The target is a phosphoesterase from Bacillota.

Target sequence: MKKILIFSDTHGDINRCLDIIEKADSVSAIFHAGDYTGDAEDLESIYPNIPIYYVKGNNDYFSKAPSHMLVTIDGVKIFITHGHEQNVKYEYEFMTLRKAAEKYDPDLIIFGHTHIPYTDYKGKATLLNPGSIRYTGTYAEAEIENGKLKTKIIEV

Starting binder sequence: MRPRPGERIFRVEFEVDEDAGVVNVVLYFSVNGDEDNYIFQGFDVPLEDFAAFRRRLREVLRRQ

This is the structural model for those sequences.
């Protein structure tokens, strides 16, 4: 079983991320959906042995991070982007985001930007926004075991 | 574009998006030689920055 922590829109506040990581028994990877990539880079410096996958948000203008990623963990395909270029604040069904990800056949689509924790299972992929540690006091956790994915959003 | 230990670029795709003024670049990474369980990183590179991006990519490819 692999445990994955999912953050977004930390906006300079990583202290609760540090507490969460320290209290977890084992963390196989961390995902950060942007705003700010500097927060993800600080976590990477503190935890160099944990892979941290991160993408640029709309406020990460000069970051050299990618705009989107796909990461495969035990056969589970995880697509991540911030969502600002996919109009996630203005779409009920997130169709632009789903279309952007669909050619990669993901099992999980992670986005941010709205600061609103959200999960749906309407498509083939789980769609997940962890919300913001700073603004909604939330993050997400994923567990992968034998190619099977479980997610939950957690209030701190 | 920073390969982690065990990551190796094995496929590069790019497409010019003239309306947005960028080159969409996708880099595919194998992990410990496994191309079926790959990672990719996608970049939207402004046309004016593409030459510098391409130089960095060539350097990364040469060193791996």
């Amino acid at each position: 079983m692999k445990k994955i922590l999912i953050f977004s829109d930390t906006h300079g506040d990583i202290n609760r991320c540090l507490d969460i990581i320290e209290k977890a028994d084992s963390v196989s990877a961390i995902f950060h959906a942007g705003d700010y990539t500097g927060d993800a880079e600080d976590l990477e410096s503190i935890y160099p042995n944990i892979p941290i996958y991160y993408v640029k948000g709309n406020n990460d203008y000069f970051s050299k991070a990618p705009s989107h990623m796909l990461v495969t963990i035990d056969g589970v395909k995880i697509f991540i982007t911030h969502g600002h270029e996919q109009n996630v604040k203005y779409e009920y069904e997130f169709m632009t985001l789903r279309k952007a990800a669909e050619k990669y056949d993901p099992d999980l689509i992670i986005f941010g930007h709205t600061h609103i924790p959200y999960t749906d299972y309407k498509g083939k992929a789980t769609l997940l926004n962890p919300g913001s540690i700073r603004y909604t006091g939330t993050y997400a956790e994923a567990e992968i075991e034998n190619g099977k994915l479980k997610t939950k959003i957690i209030e701190v | 574009m920073r390969p982690r230990p065990g990551e190796r670029i094995f496929r590069v795709e790019f497409e010019v998006d003239e309306d947005a003024g960028v080159v969409n670049v996708v880099l595919y990474f194998s992990v410990n030689g496994d191309e079926d369980n790959y990672i990719f990183q996608g970049f939207d590179v402004p046309l004016e920055d593409f030459a510098a991006f391409r130089r960095r990519l060539r350097e990364v490819l040469r060193r791996q």

All structures and outcomes here are computed predictions, and none has been tested by experiment.

## Round 1

Were the binder to take on p.Arg4Trp + p.Ile39Met + p.Asp44Thr, the predicted result would be a large loss of binding. In the starting binder, loop residue Arg4 forms a salt bridge with target Glu44, hydrogen-bonds to the Ile52 backbone and lies against Tyr53. On the binder's third strand, Ile39 meets target Tyr53 and Val71, and Asp44 hydrogen-bonds to target Ser67. The variant cannot be placed reliably, so losing the arginine is only a likely cause. The starting sequence remains the working design.

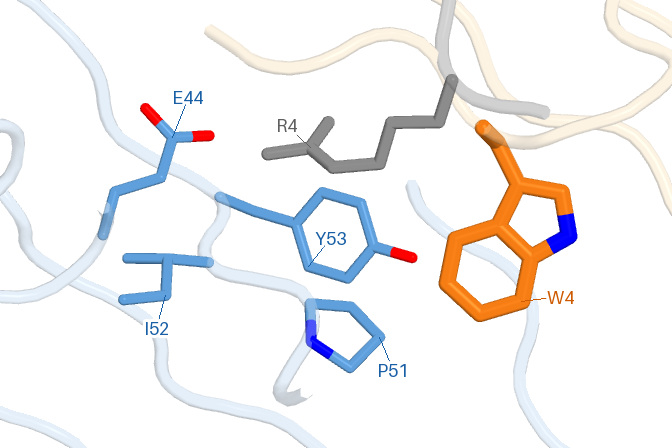
The p.Arg4Trp swap, old side chain gray and new one orange, with target Glu44, Ile52 and Tyr53 in blue. Here and below, any dashes link polar atoms that lie close in one sampled model; some don't hold up in repeat predictions, and the text doesn't count them.

## Round 2

With p.Tyr38Phe + p.Ile39Ala + p.Asp44Pro in place, the binder is predicted to bind worse. It settles differently: its loop residue 38 pairs with the backbone of target Leu70 instead of Thr72, Ala39 moves to target Pro66 and Met69, and Pro44 holds no lasting contact. A smaller hydrophobic anchor and a proline in the strand may together let the pairing slip. The swaps are dropped.

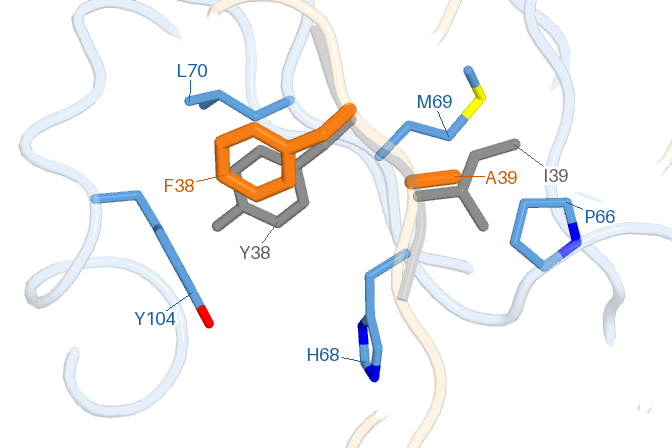
The p.Tyr38Phe + p.Ile39Ala swaps near target Pro66, Met69, Leu70 and Tyr104, with the old binder laid onto the new pose.

## Round 3

Following p.Asn37Tyr + p.Phe40Trp + p.Gly42Tyr, the modelled complex is far less stable. Beforehand, binder Asn37 rests on target Thr72 from the loop, while Phe40 pairs backbone to backbone with target Leu70, and Gly42 with target Ser67 and His68. Such strand pairing needs a close approach, which the larger rings may prevent, though no dependable pose emerges to show it. The working design stands.

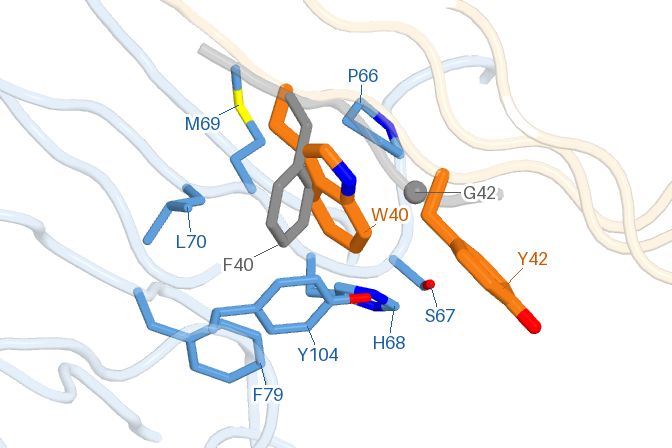
The p.Phe40Trp + p.Gly42Tyr swaps beside target Ser67, His68, Leu70, Phe79 and Tyr104.

## Round 4

Assessed for binding, the p.Arg4Leu + p.Tyr28Arg variant is computed to hold the target far less strongly than the working design. It finds no convincing placement. Binder Tyr28, on the second strand, only grazes target Tyr104, so suspicion falls more on position 4, where leucine cannot reproduce arginine's salt bridge or hydrogen bond. Neither swap is kept.

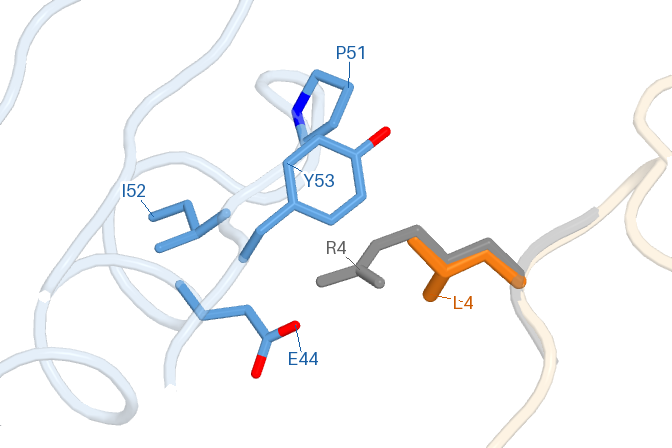
The p.Arg4Leu swap near target Glu44, Ile52 and Tyr53, with the variant laid onto the earlier pose.

## Round 5

In the presence of p.Phe40Ile + p.Phe43Trp, predicted binding is greatly enhanced. Both sit on the binder's third strand. Ile40 keeps the backbone pairing with target Leu70 and the packing against Leu70 and Tyr104, but gives up phenylalanine's contacts with His68, Met69 and Phe79. Binder Trp43 still covers target Ala65 and Pro66, and now hydrogen-bonds to the backbone of Lys64 and Ala65.

Tryptophan offers a ring NH that phenylalanine lacks, and β-branched isoleucine suits a strand, so either could contribute. Both enter the working design.

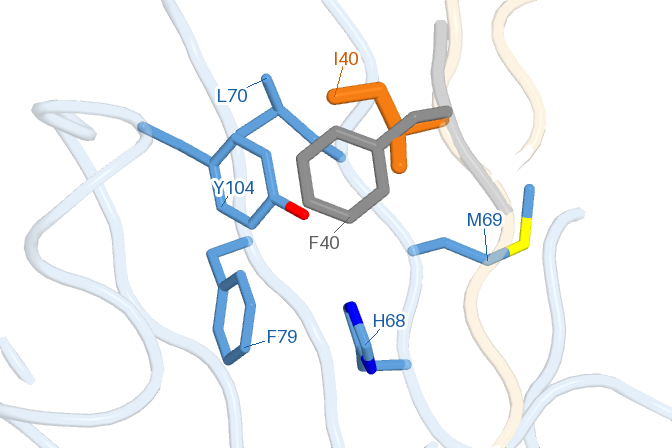
The p.Phe40Ile swap among target His68, Met69, Leu70, Phe79 and Tyr104.

## Round 6

Were the binder to adopt p.Tyr28Trp + p.Gln41Met, essentially no change in binding would be expected. Binder Met41 lies on target Pro66 and Met69 as glutamine does, suggesting that this strand position needs no amide. Trp28 makes no persistent contact. Binder Asn37 also leaves target Thr72, and Trp43 loses its hydrogen bond to target Ala65, without evident net cost. The swaps are not taken up.

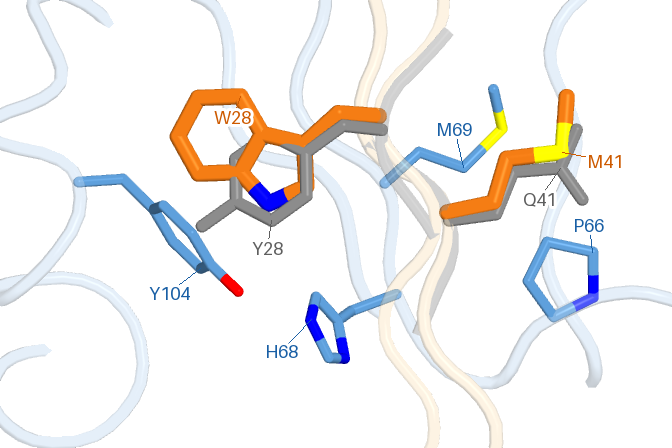
The p.Tyr28Trp + p.Gln41Met swaps with target Pro66, His68, Met69 and Tyr104.

## Round 7

With p.Gly42Met + p.Arg56Glu + p.Arg63Ala in place, the binder is predicted to bind far worse. On its helix, Arg56 lies against the like-charged target Lys64, while Arg63 has no regular partner. Glutamate at 56 looks electrostatically sensible, yet the variant has no trustworthy pose. Methionine crowding the backbone pairing at binder position 42 is one possible cause. The working design is unchanged.

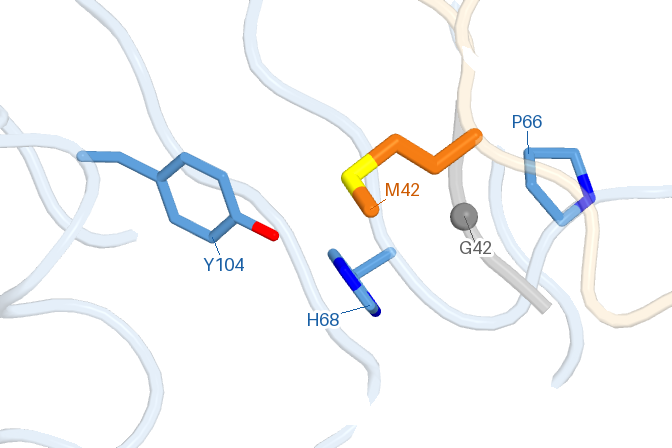
The p.Gly42Met swap near target Pro66, His68 and Tyr104.

## Round 8

Following p.Asn37Phe + p.Arg56Met, the computed complex is much less stable. Binder Phe37 only skims target Thr72 and Gly75, where asparagine sits against Thr72. Met56 removes the charge conflict with target Lys64 but also the packing against it. These modest changes do not fully explain so large a drop. Both swaps are discarded.

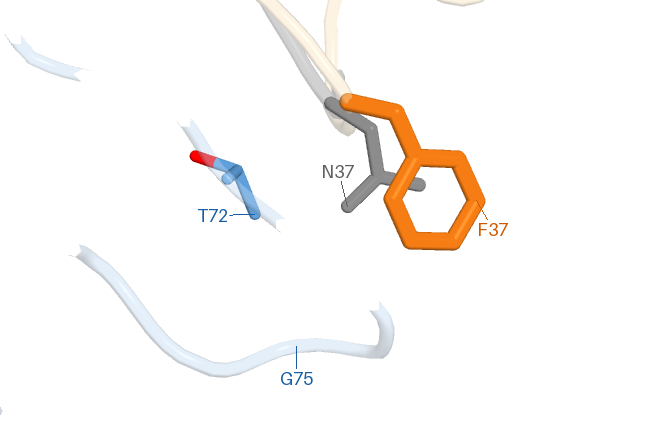
The p.Asn37Phe swap beside target Thr72 and Gly75.

## Round 9

As for the p.Arg4Glu + p.Asn37Leu variant, it is modelled as binding far less strongly than the working design. Binder Glu4 now faces target Glu44, presumably turning attraction into repulsion, and the contacts with target Ile52 and Tyr53 disappear. Binder Leu37 comes off target Thr72, Tyr38 loses its hydrogen bond there, and Ile39 leaves target Tyr53. This whole end of the interface seems to loosen, and neither swap goes forward.

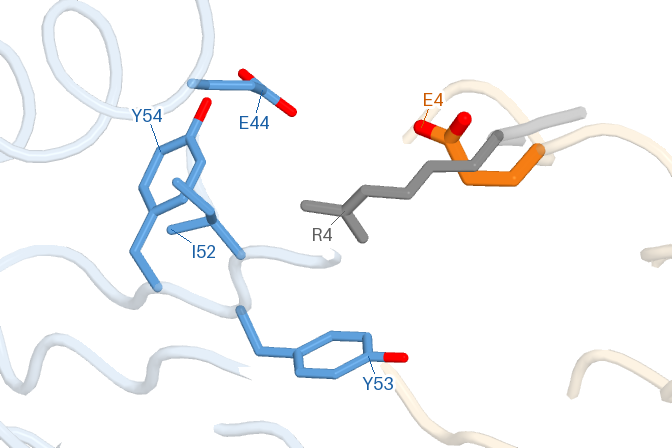
The p.Arg4Glu swap with target Glu44, Ile52, Tyr53 and Tyr54.

## Round 10

In the presence of p.Val12Ala + p.Ala20Arg + p.Tyr38Pro, modelled binding appears enhanced. The contacts offer little explanation. Binder position 12, on the first strand, has no lasting target contact before or after, and loop residue Arg20 just reaches target Glu85. Pro38 merely brushes target Leu70 and Thr72, giving up packing and a hydrogen bond. Proline may stiffen the loop ahead of the third strand, or arginine may add some charge attraction. All three join the working design.

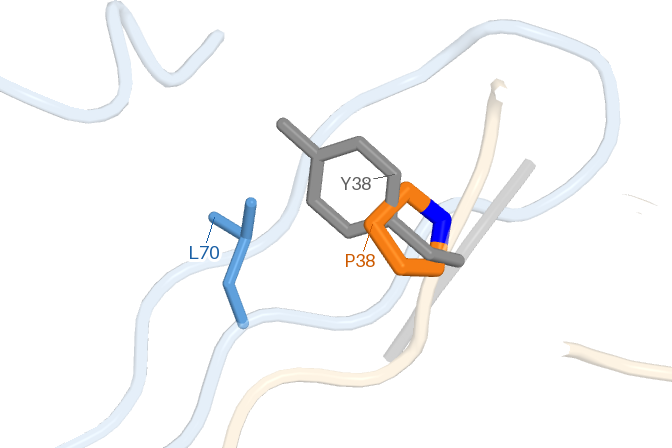
The p.Tyr38Pro swap next to target Leu70.

## Round 11

Were the binder to carry p.Gln41Met + p.Gly42Tyr + p.Trp43Lys, a large loss of binding would be predicted. No reliable pose results. Since binder Met41 is tolerated in round 6, the likelier causes are the ring at position 42 and the removal of Trp43 from the target's Lys64 to Pro66 loop. The set is rejected.

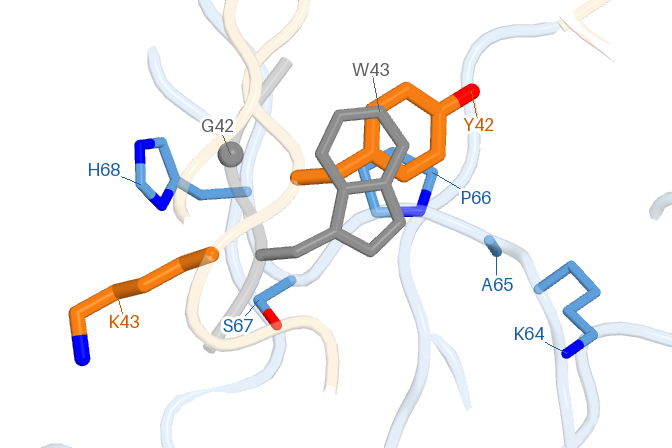
The p.Gly42Tyr + p.Trp43Lys swaps along target Lys64 to His68.

## Round 12

With p.Pro38Ser + p.Gly42Ser in place, the binder is expected to bind worse. Yet its Ser38 pairs with the backbone of target Thr72, and Ser42 keeps glycine's hydrogen bonds while leaning on target His68. Binder Asn37 trades its Thr72 packing for hydrogen bonds to the backbone of target Asp74 and Gly75. The cost is not obvious from these contacts and may lie in loop flexibility or strand strain. Pro38 and Gly42 stay.

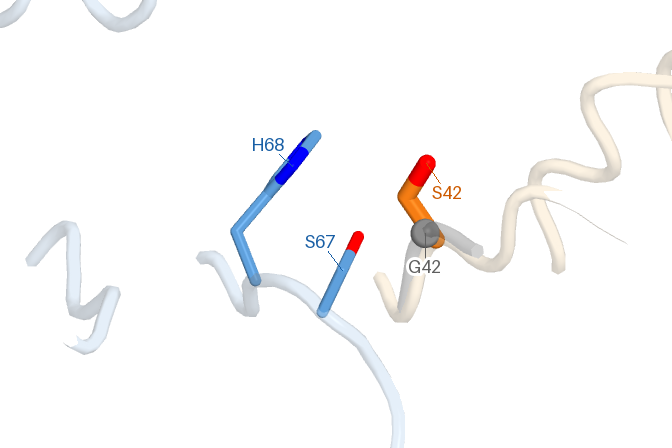
The p.Gly42Ser swap beside target Ser67 and His68.

## Round 13

Following p.Glu13Arg + p.Arg20Ala + p.Gly42Ala, the predicted complex is less stable. Binder Glu13, on the first strand, forms a salt bridge with target Lys103 that arginine cannot, and Ala20 gives up the faint contact with target Glu85. Binder Ala42 keeps the backbone pairing and touches target His68, while Arg56 regains packing on target Lys64. Lost charge pairing could explain the decline, so alanine at 42 cannot be singled out. None is retained.

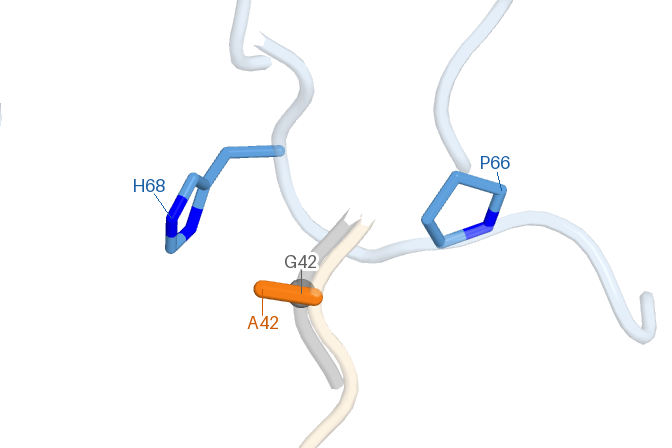
The p.Gly42Ala swap near target Pro66 and His68.

## Round 14

Assessed against the target, the p.Pro38Asn + p.Ile40Met variant is predicted to bind less strongly than the working design. Binder Asn38 pairs with the backbone of target Thr72, Asn37 again bonds to target Asp74 and Gly75, and Met40 adds target Met69 to isoleucine's contacts. As in round 12, added contacts accompany a loss, hinting that proline's rigidity matters, though isoleucine's strand preference may too. The working design keeps both of its residues.

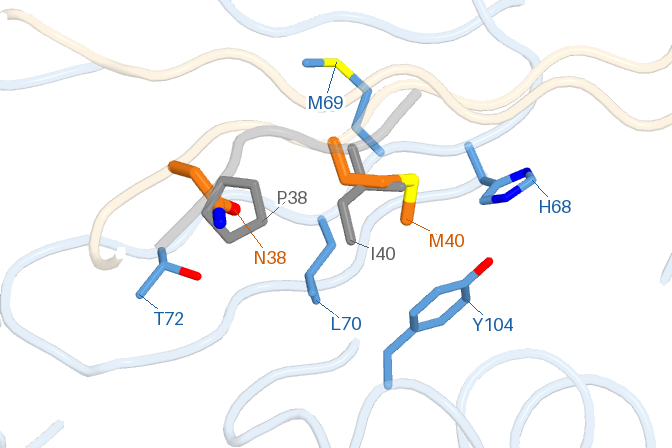
The p.Pro38Asn + p.Ile40Met swaps with target Met69, Leu70, Thr72 and Tyr104.

## Round 15

In the presence of p.Ile39Trp + p.Asp44Tyr, computed binding appears diminished. Binder Trp39 reaches target Met69 as well as Tyr53 and Val71. Tyr44 removes the negative charge near target Glu85 and rests against that residue and Ser67. However, binder Gly42 loses a hydrogen bond to Ser67, so the added bulk may disturb the strand's seating. The swaps are set aside.

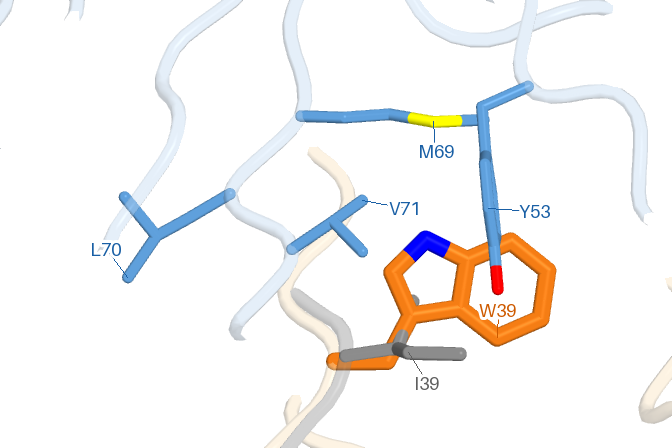
The p.Ile39Trp swap among target Tyr53, Met69, Leu70 and Val71.

## Round 16

Were the binder to take on p.Glu13Ile + p.Val26Lys + p.Ile39Pro, the modelled result would be a severe loss of binding. The variant has no credible placement, and each swap is suspect. Binder Ile13 cannot form the salt bridge with target Lys103, Lys26 puts a positive charge on the second strand where valine grazes that same lysine, and Pro39 probably distorts the third strand. All are dropped.

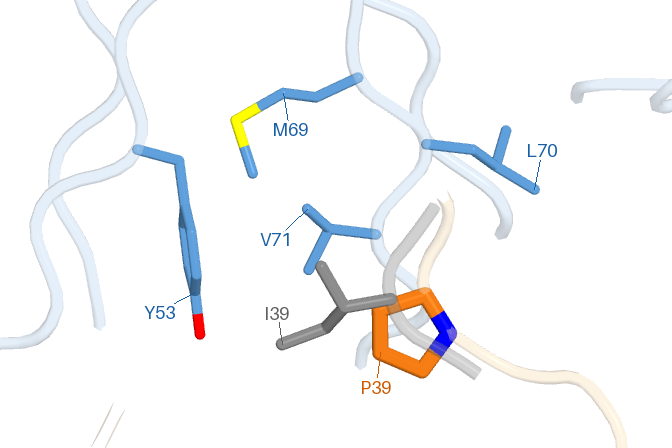
The p.Ile39Pro swap near target Tyr53, Met69 and Val71, with the variant laid onto the earlier pose.

## Round 17

With p.Tyr28Ile + p.Gln41Ser + p.Gly42Asn in place, the binder is predicted to bind worse. Its shorter Ser41 still meets target Pro66 but misses Met69, and Ile28 loses the light touch on target Tyr104. Binder Asn42 preserves the backbone pairing and contacts target His68, while Arg2 gains a hydrogen bond to target Tyr54. Thinner packing at 41 or crowding at 42 may outweigh these gains. The working design stands.

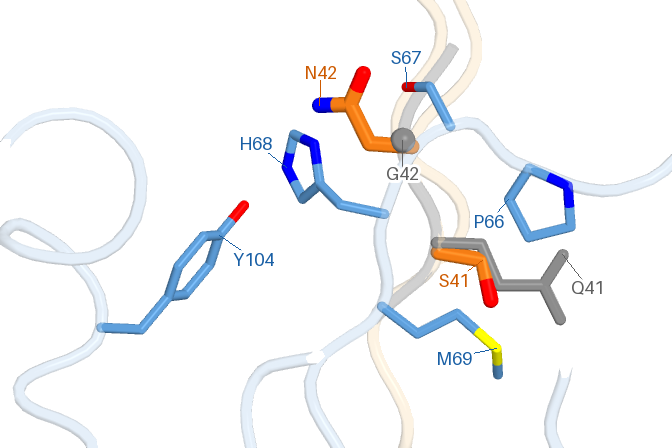
The p.Gln41Ser + p.Gly42Asn swaps along target Pro66, Ser67, His68 and Met69.

## Round 18

Following p.Glu13Pro + p.Arg56Tyr, the modelled complex is less stable. Binder Pro13 forfeits the salt bridge with target Lys103 and may also unsettle the first strand. Tyr56 removes the like charge near target Lys64 but finds no stable contact of its own. Neither swap is kept.

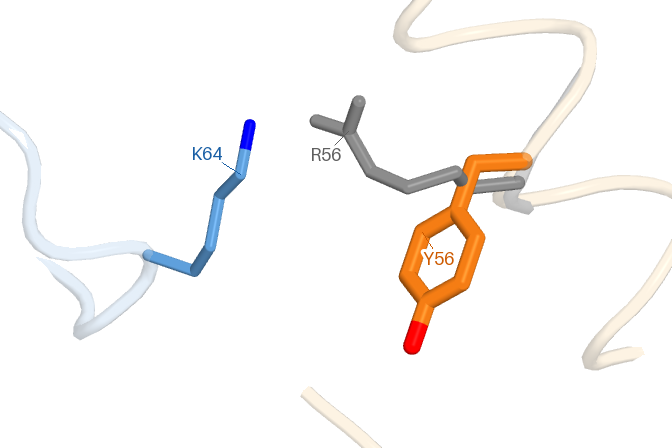
The p.Arg56Tyr swap near target Lys64.

## The final design

The best design is the one from round 10, carrying p.Val12Ala + p.Ala20Arg + p.Tyr38Pro + p.Phe40Ile + p.Phe43Trp. It is predicted to bind far better than the start, with a confidently modelled interface.

Final binder sequence: MRPRPGERIFRAEFEVDEDRGVVNVVLYFSVNGDEDNPIIQGWDVPLEDFAAFRRRLREVLRRQ

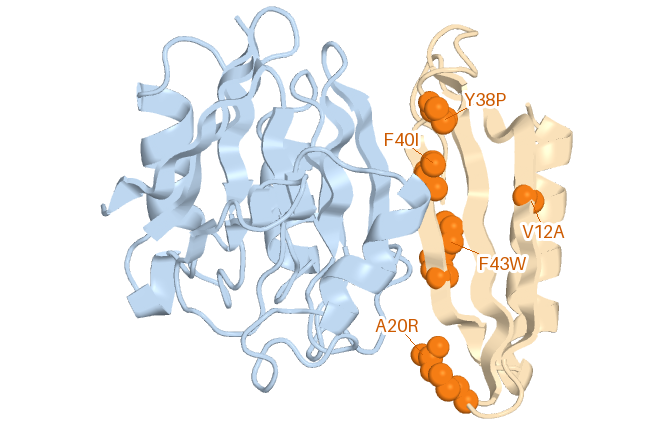
The whole final complex, target pale blue and binder pale orange, with side chains that differ from the start as orange spheres.

## What this target wants

The predictions favor a binder strand that pairs with the backbone of target Ser67, His68 and Leu70 through positions 40 and 42. Because every swap comes with others, individual preferences are inferences. Along that strand, they point to isoleucine at 39 against target Tyr53 and Val71, isoleucine at 40 against Leu70 and Tyr104, a long side chain such as glutamine or methionine at 41 over Pro66 and Met69, glycine at 42, and tryptophan at 43 to cover and hydrogen-bond to the neighboring target loop.

Around the strand, they favor binder Arg4 opposite target Glu44, binder Glu13 opposite target Lys103, and asparagine and proline at binder positions 37 and 38. They disfavor losing either salt bridge, hydrophobic or aromatic residues at 37, proline within the strands, and any side chain tried at 42, especially a bulky one. No variant that removes the like charge at binder position 44 or 56 is predicted to bind better, and extra contacts alone are a poor guide.